# Nanobody edits against a SinR family protein

The target is a SinR family protein from Bacteroidales.

Target sequence: MNSFLVTYKLDNSTESYDDISSRLKNYPNWAKLFARTWIIRTSHSSKRVRDELADAIEGKGQIVVINITDSAWATYRINDTMLDWMKKNV

Starting nanobody, numbered sequentially along the chain: DVQLVESGGGLVQPGGSLRLSCAASGFTFSDYIMGWFRQAPGKEREFIGTISGGDGTTWYAVSEKGRFTISRDNSKNTLYLQMNSLRPEDTAVYYCARKVVLEELLNYYYWGQGTLVTVSS

The predicted pose of the binder on its target:
């Protein structure tokens, strides 16, 4: 399985983020780093992840999906629970 | 204590079918998303799919191509995996899993002990 960094922005400030959040939680492994930034693990491609998330927001936003499998990473002031998760999943 | 005990594994011929069961205890089964994973020798654990506790909505890894069906019986605290059209590459230890969500921040799994499925002529 691959690990992906996902970030997004809906077109309208009144749009609910619940649908994309619910869809992200359906991936096998997920962690919410920030309000609009997640790490997920899936066997799906970056293009397929993009399409699945775009469907969840009915095309009304912007989405970036980056494969971060085996990439170097560093953190600053990230809590230990999240850091432990990242060590196991990224 | 949380326990997940898989059963129903064994030797099956290519093209055959097998139904796996997972008996759950020590928690309110219907409250949790449950899943199946498998691990072939020398490989990472592979996601098969999940099923919600409420409405029974399922999500599958694409690699299964409609051959596997996840179901649950909340009255029996039991999770099922129906596997059809089995192939030698389906040979693996199959794991029942309970999905745990920590405070809307992340998820992890509690695992069963696994049941071995061998697909060979």
């Amino acid at each position: 399985m691959n690990s992906f960094l996902v970030t997004y922005k809906l077109d309208n400030s009144t749009e609910s983020y619940d649908d994309i959040s619910s869809r992200l939680k359906n991936y096998p492994n997920w962690a919410k780093l920030f309000a609009r930034t997640w790490i997920i693990r899936t066997s799906h491609s970056s293009k397929r992840v993009r399409d699945e998330l775009a469907d969840a927001i009915e095309g009304k936003g912007q989405i970036v999906v980056i494969n971060i499998t085996d990439s170097a990473w560093a953190t600053y002031r990230i809590n230990d629970t999240m850091l432990d998760w990242m060590k196991k999943n990224v | 204590d949380v326990q997940l005990v898989e059963s129903g594994g064994g030797l099956v011929q290519p093209g055959g079918s097998l139904r796996l069961s997972c008996a759950a205890s020590g928690f309110t089964f219907s409250d949790y998303i449950m899943g199946w994973f498998r691990q072939a020798p020398g490989k990472e654990r592979e996601f098969i799919g999940t099923i919600s506790g409420g409405d029974g909505t399922t999500w599958y890894a694409v690699s299964e191509k409609g051959r596997f069906t996840i179901s649950r019986d909340n009255s029996k605290n039991t999770l099922y995996l129906q596997m059809n059209s089995l192939r030698p590459e389906d040979t693996a230890v199959y794991y029942c899993a309970r999905k745990v969500v920590l405070e809307e921040l992340l998820n992890y799994y509690y695992w069963g002990q696994g049941t071995l499925v061998t697909v060979s002529s």

All structures and binding effects here come from computational predictions of the complex, not from measurements.

## CDR3 along target residues 25 to 32

Round 1. What does p.Glu104Gly do in the nanobody's CDR3 loop?

Prediction: Computed binding holds level, so the starting design remains the parent, the best design so far. Glu104 forms a salt bridge with target Lys25, whereas glycine only grazes Lys25 and Trp30. The bridge appears dispensable.

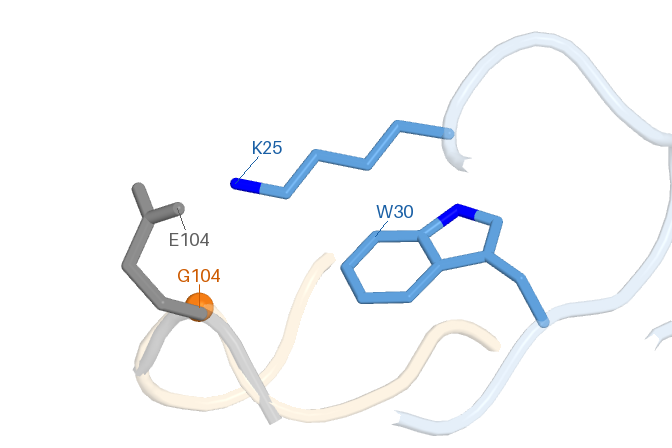
p.Glu104Gly beside target Lys25 and Trp30, with the old side chain gray, the new residue orange and target residues blue. Only one of the repeated predictions is pictured each time, with dashes for its possible hydrogen bonds; the text follows the consensus of the predictions, so the two can differ.

Round 2. How does p.Tyr109Leu, further along CDR3, compare?

Prediction: The modelled interaction is about as strong, and the parent stays. Leucine loses tyrosine's hydrogen bond to the target's Pro28 backbone but rests against Pro28 and Asn29. Gains and losses elsewhere may cancel: binder Tyr108 now bonds to target Asp84, for example, while binder Glu44 loses its salt bridge to target Arg41.

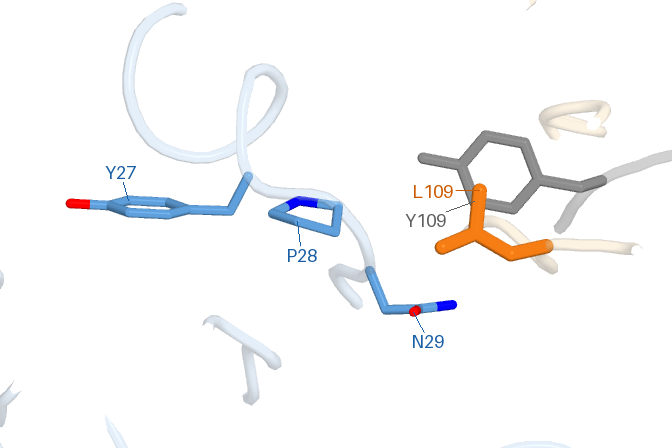
p.Tyr109Leu with target Tyr27, Pro28 and Asn29.

Round 3. What follows from p.Asn107Leu in CDR3?

Prediction: Computed binding goes down sharply, and the edit is dropped. Asn107 lies against target Trp30 and hydrogen-bonds to the backbone of Pro28 and Trp30, while its own backbone bonds to Trp30 and Trp85. The variant has no reliable placement, possibly because leucine, though similar in size, lacks the polar amide.

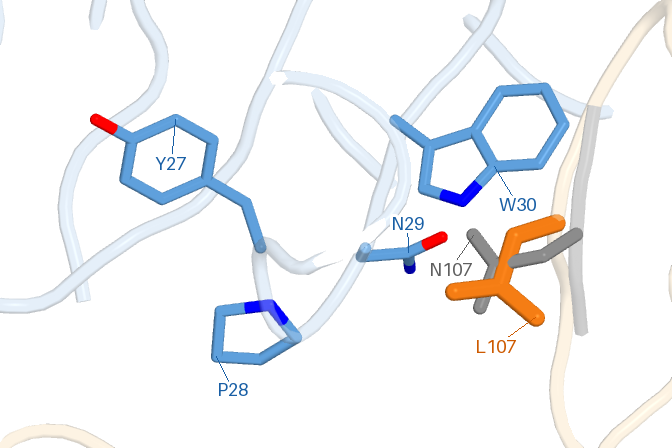
p.Asn107Leu with target Tyr27 through Trp30.

Round 4. What about the smaller side chain of p.Asn107Val?

Prediction: This variant is expected to be a weaker binder, so Asn107 stays. Its position on the target is uncertain, but valine likewise cannot offer side-chain hydrogen bonds.

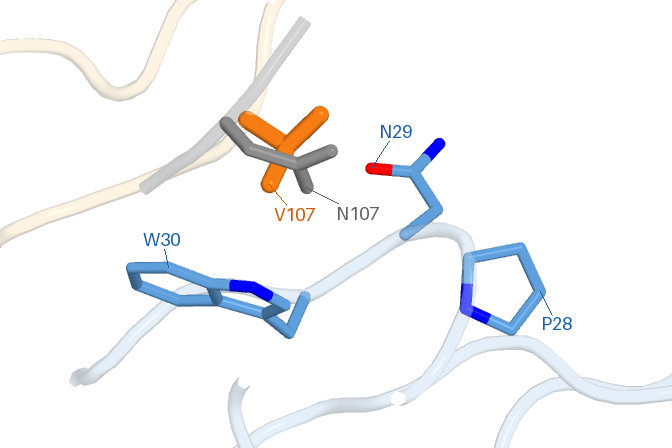
p.Asn107Val with target Pro28, Asn29 and Trp30.

Round 5. How does p.Val101Leu, earlier in CDR3, fare?

Prediction: The modelled interaction gets much weaker, and valine is retained. Val101 sits against target Trp30. Leucine may be too long for that space, though no dependable complex emerges to confirm this.

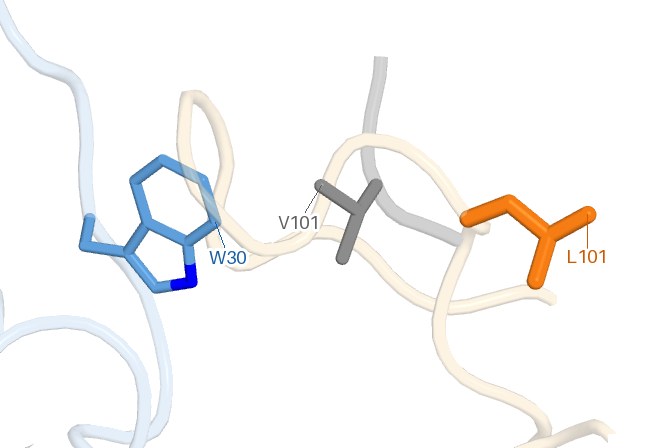
p.Val101Leu overlaid on the parent's pose, beside target Trp30.

Round 6. What does an aromatic ring do in p.Asn107Phe?

Prediction: The edit is predicted to be very harmful and is set aside. The nanobody finds no convincing orientation, plausibly because a bulky nonpolar ring replaces the amide that bonds to the target backbone.

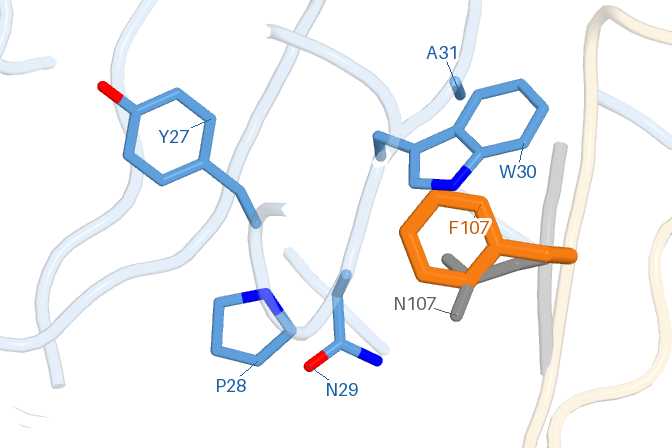
p.Asn107Phe overlaid on the parent's pose, with target Tyr27 through Ala31.

Round 7. And a ring bearing a hydroxyl, p.Asn107Tyr?

Prediction: Computed binding again goes far down, leaving the parent unchanged. No trustworthy contacts can be read. Tyrosine can form hydrogen bonds, so together with the leucine, valine and phenylalanine results, this suggests the site needs both compactness and correctly placed polar groups.

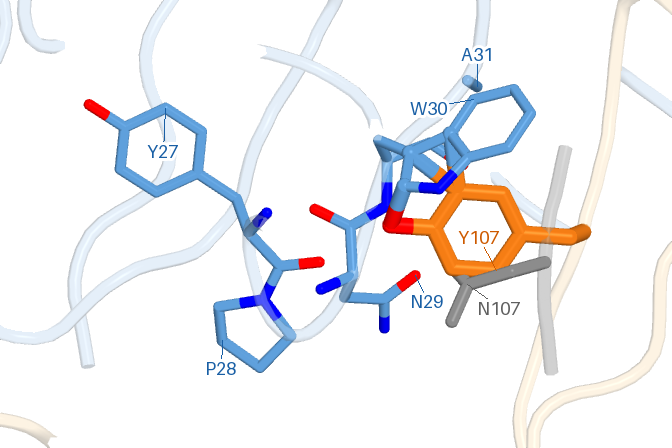
p.Asn107Tyr with target Tyr27 through Ala31.

Round 8. What comes of the CDR3 pair p.Leu105Glu + p.Leu106Phe?

Prediction: The pair is predicted to be harmless but offers no gain and is not kept. Glu105 preserves the backbone-to-backbone hydrogen bond with target Lys32. Phe106 covers the same target patch as leucine: Ala31, Thr81, Met82 and Trp85. Binder Lys99 also gains a bond to the target's Tyr27 backbone.

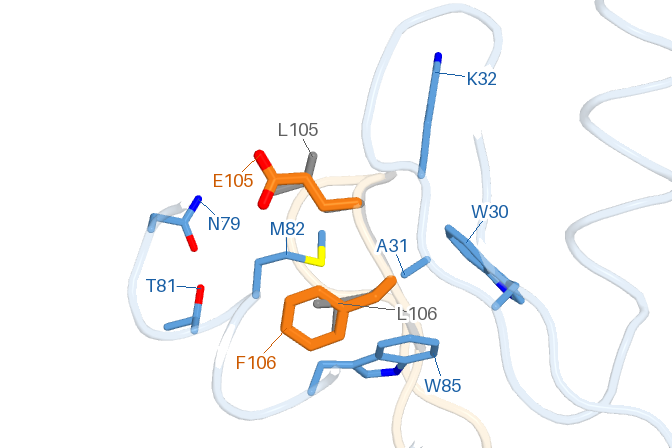
p.Leu105Glu + p.Leu106Phe with target residues including Ala31, Lys32, Thr81, Met82 and Trp85.

Round 9. What is the effect of p.Tyr109Trp?

Prediction: Computed binding goes up, and this variant becomes the parent. Like tyrosine, tryptophan lies against target Pro28 and bonds to its backbone, while binder Tyr108 now packs against target Trp85. The larger ring may cover the proline better or help seat the loop.

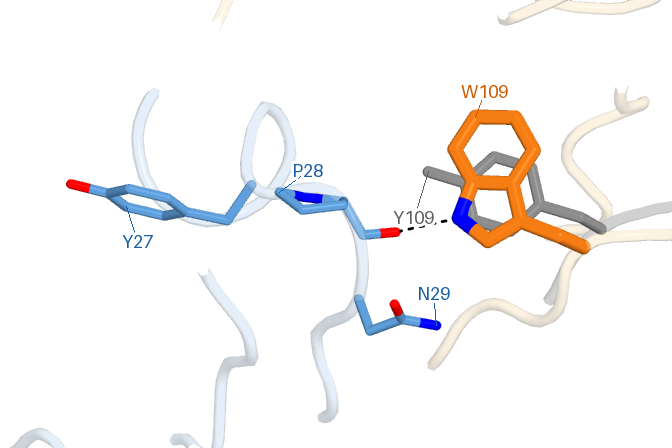
p.Tyr109Trp with target Tyr27, Pro28 and Asn29.

## CDR2 and the middle of CDR3

Round 10. How does p.Trp59Pro in CDR2 affect the complex?

Prediction: Computed binding is essentially unchanged, and the parent keeps Trp59. Tryptophan leans on Arg23 and Asn26 in a target helix, while proline makes no lasting contact, so this packing seems to contribute little.

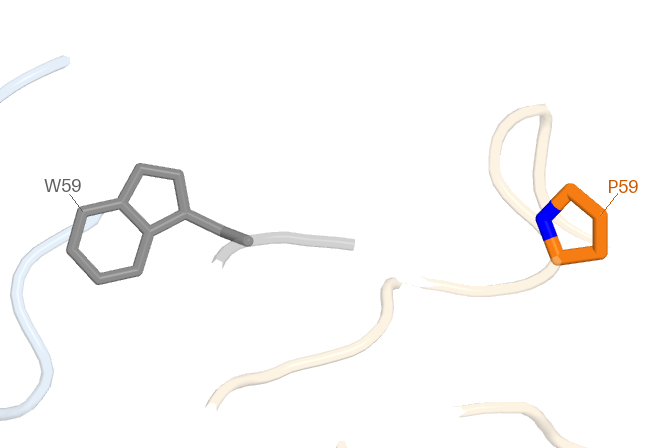
p.Trp59Pro with the parent overlaid on the new pose and no target residue near enough to draw.

Round 11. What happens with p.Leu105Tyr + p.Leu106Ile?

Prediction: The modelled interaction gets weaker, and neither edit is kept. The backbone bond to target Lys32 survives, Ile106 meets the same patch, and binder Asn107 adds packing against target Asn29. These contacts do not explain the decline, and this round cannot separate the edits.

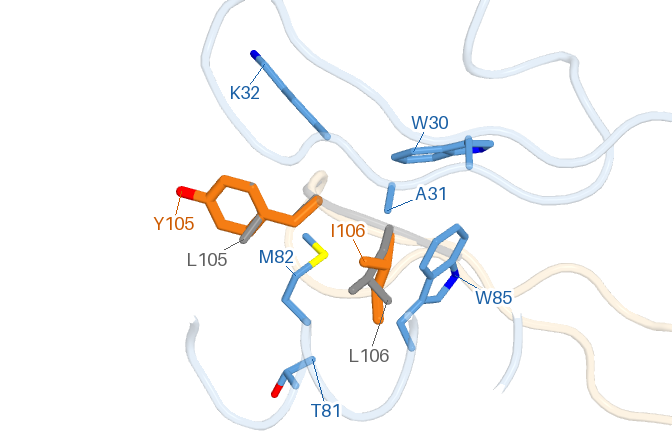
p.Leu105Tyr + p.Leu106Ile with target Trp30, Ala31, Lys32, Thr81, Met82 and Trp85.

Round 12. What does p.Leu105Pro do on its own?

Prediction: The variant is expected to be a far weaker binder and is discarded. Its binding geometry is unresolved. Unlike leucine, glutamate and tyrosine, proline has no backbone NH and restricts the chain's shape, which probably disrupts pairing with the target strand at Lys32.

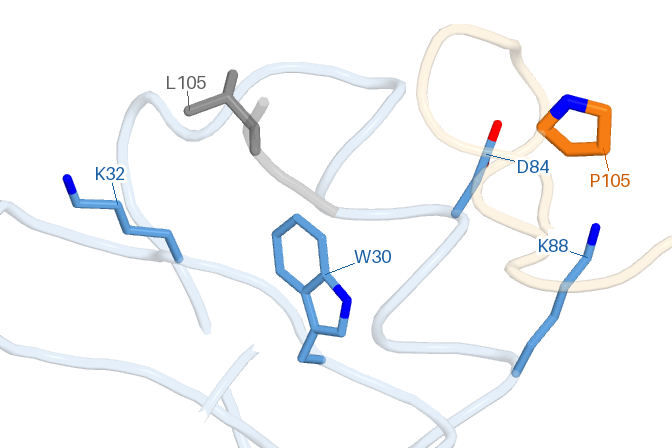
p.Leu105Pro overlaid on the parent's pose, with target Trp30, Lys32, Asp84 and Lys88.

Round 13. How does p.Trp59Asp + p.Lys99Asp, spanning CDR2 and CDR3, compare?

Prediction: Together the edits are predicted to be harmful, so the parent stands. Position 59 trades packing on target Arg23 and Asn26 for a hydrogen bond to His44. Position 99 loses its bond to the target's Lys25 backbone, whose carbonyl would suit lysine better than aspartate. Since position 59 tolerates proline, Asp99 is the likelier cause, though it is not tested alone.

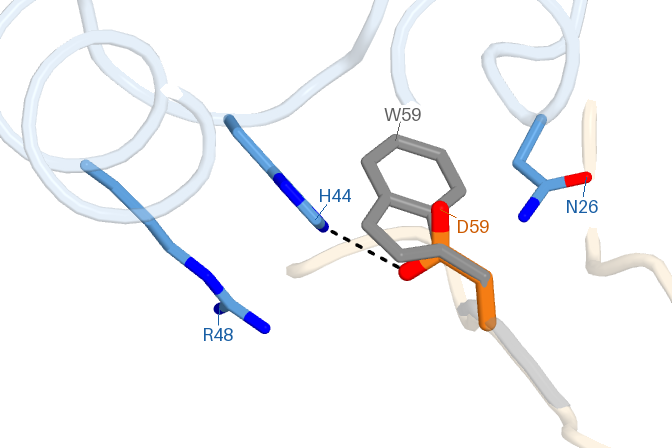
p.Trp59Asp with the parent overlaid on the new pose, near target Asn26, His44 and Arg48.

## CDR3 against the target's helices

Round 14. What does p.Glu104Gly do now that the parent carries Trp109?

Prediction: This time the modelled interaction gets stronger, and Gly104 joins the parent. As in round 1, a salt bridge to target Lys25 gives way to faint contact with Lys25 and Trp30. The contacts therefore do not explain the different outcome, though glycine's flexibility might suit the loop containing Trp109.

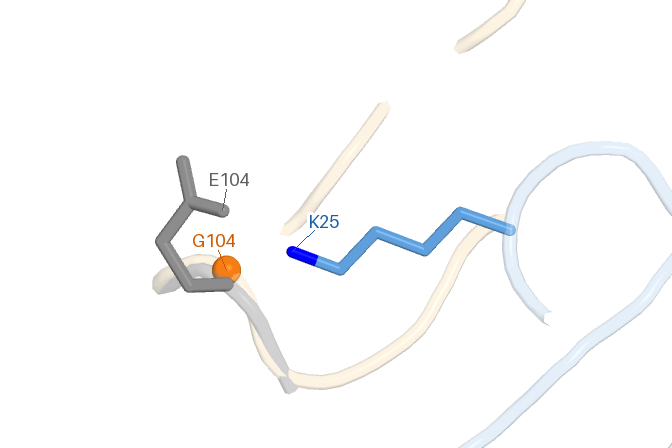
p.Glu104Gly beside target Lys25.

Round 15. What results from p.Lys99Arg + p.Leu102Ile in CDR3?

Prediction: The pair is predicted to be helpful, and both edits are carried forward. Arg99 maintains the bond to the target's Lys25 backbone, and Ile102, like leucine, only brushes target Thr81. Binder Leu105 gains packing against target Lys32. The loop may sit more snugly, but neither edit can take the credit alone.

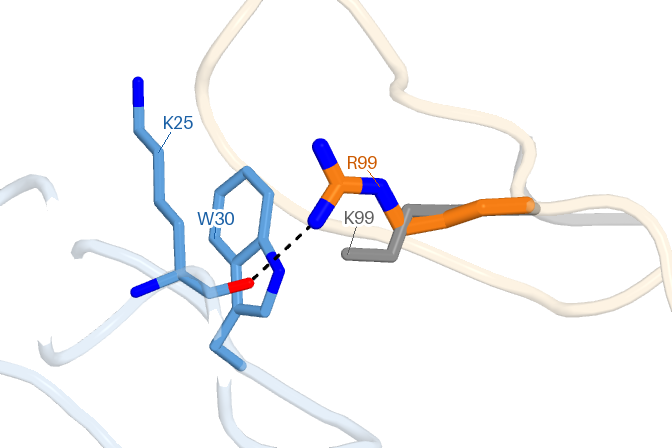
p.Lys99Arg with target Lys25 and Trp30.

Round 16. How does p.Leu106Ile fare by itself?

Prediction: Computed binding goes down, so Leu106 stays. Isoleucine still reaches target Ala31, Thr81, Met82 and Trp85, but binder Leu105 loses its packing on target Lys32. Isoleucine branches next to the backbone, unlike leucine or phenylalanine, and may fit less well here, consistent with rounds 8 and 11.

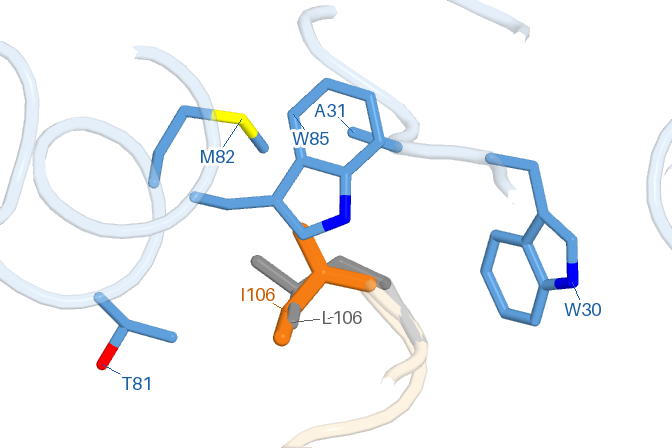
p.Leu106Ile with target Trp30, Ala31, Thr81, Met82 and Trp85.

## The whole interface

The best design comes from round 15 and carries p.Lys99Arg + p.Leu102Ile + p.Glu104Gly + p.Tyr109Trp. It is expected to be a much stronger binder than the starting nanobody, although its interface is predicted with only moderate confidence.

Final sequence: DVQLVESGGGLVQPGGSLRLSCAASGFTFSDYIMGWFRQAPGKEREFIGTISGGDGTTWYAVSEKGRFTISRDNSKNTLYLQMNSLRPEDTAVYYCARRVVIEGLLNYWYWGQGTLVTVSS

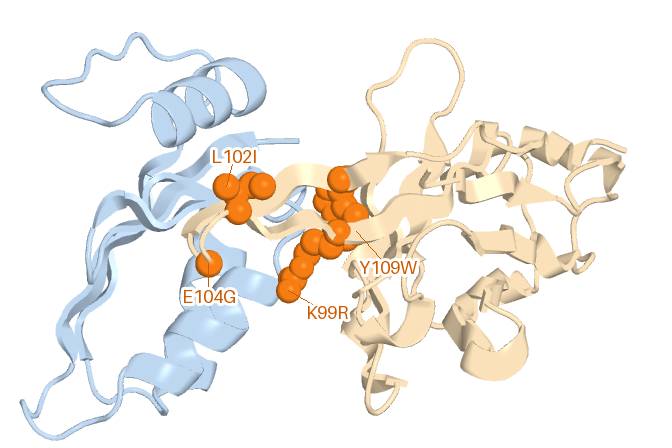
The final complex, with the target pale blue, the nanobody pale orange and side chains that differ from the start as orange spheres.

The predictions favor a CDR3 that hydrogen-bonds to the target backbone between Lys25 and Lys32 while covering nearby nonpolar surfaces. At its core are the binder's Asn107, with its compact amide, small Val101 against target Trp30, and Leu106 in the patch around target Met82 and Trp85. Binder position 105 appears to matter chiefly through its backbone.

Around that core, they favor tryptophan at 109 against target Pro28, a long, positively charged hydrogen-bond donor at 99, and glycine at 104 when Trp109 is present. Packing by binder Trp59 looks optional. They argue against nonpolar or aromatic residues at 107, leucine at 101, proline at 105, isoleucine at 106 and paired aspartates at 59 and 99.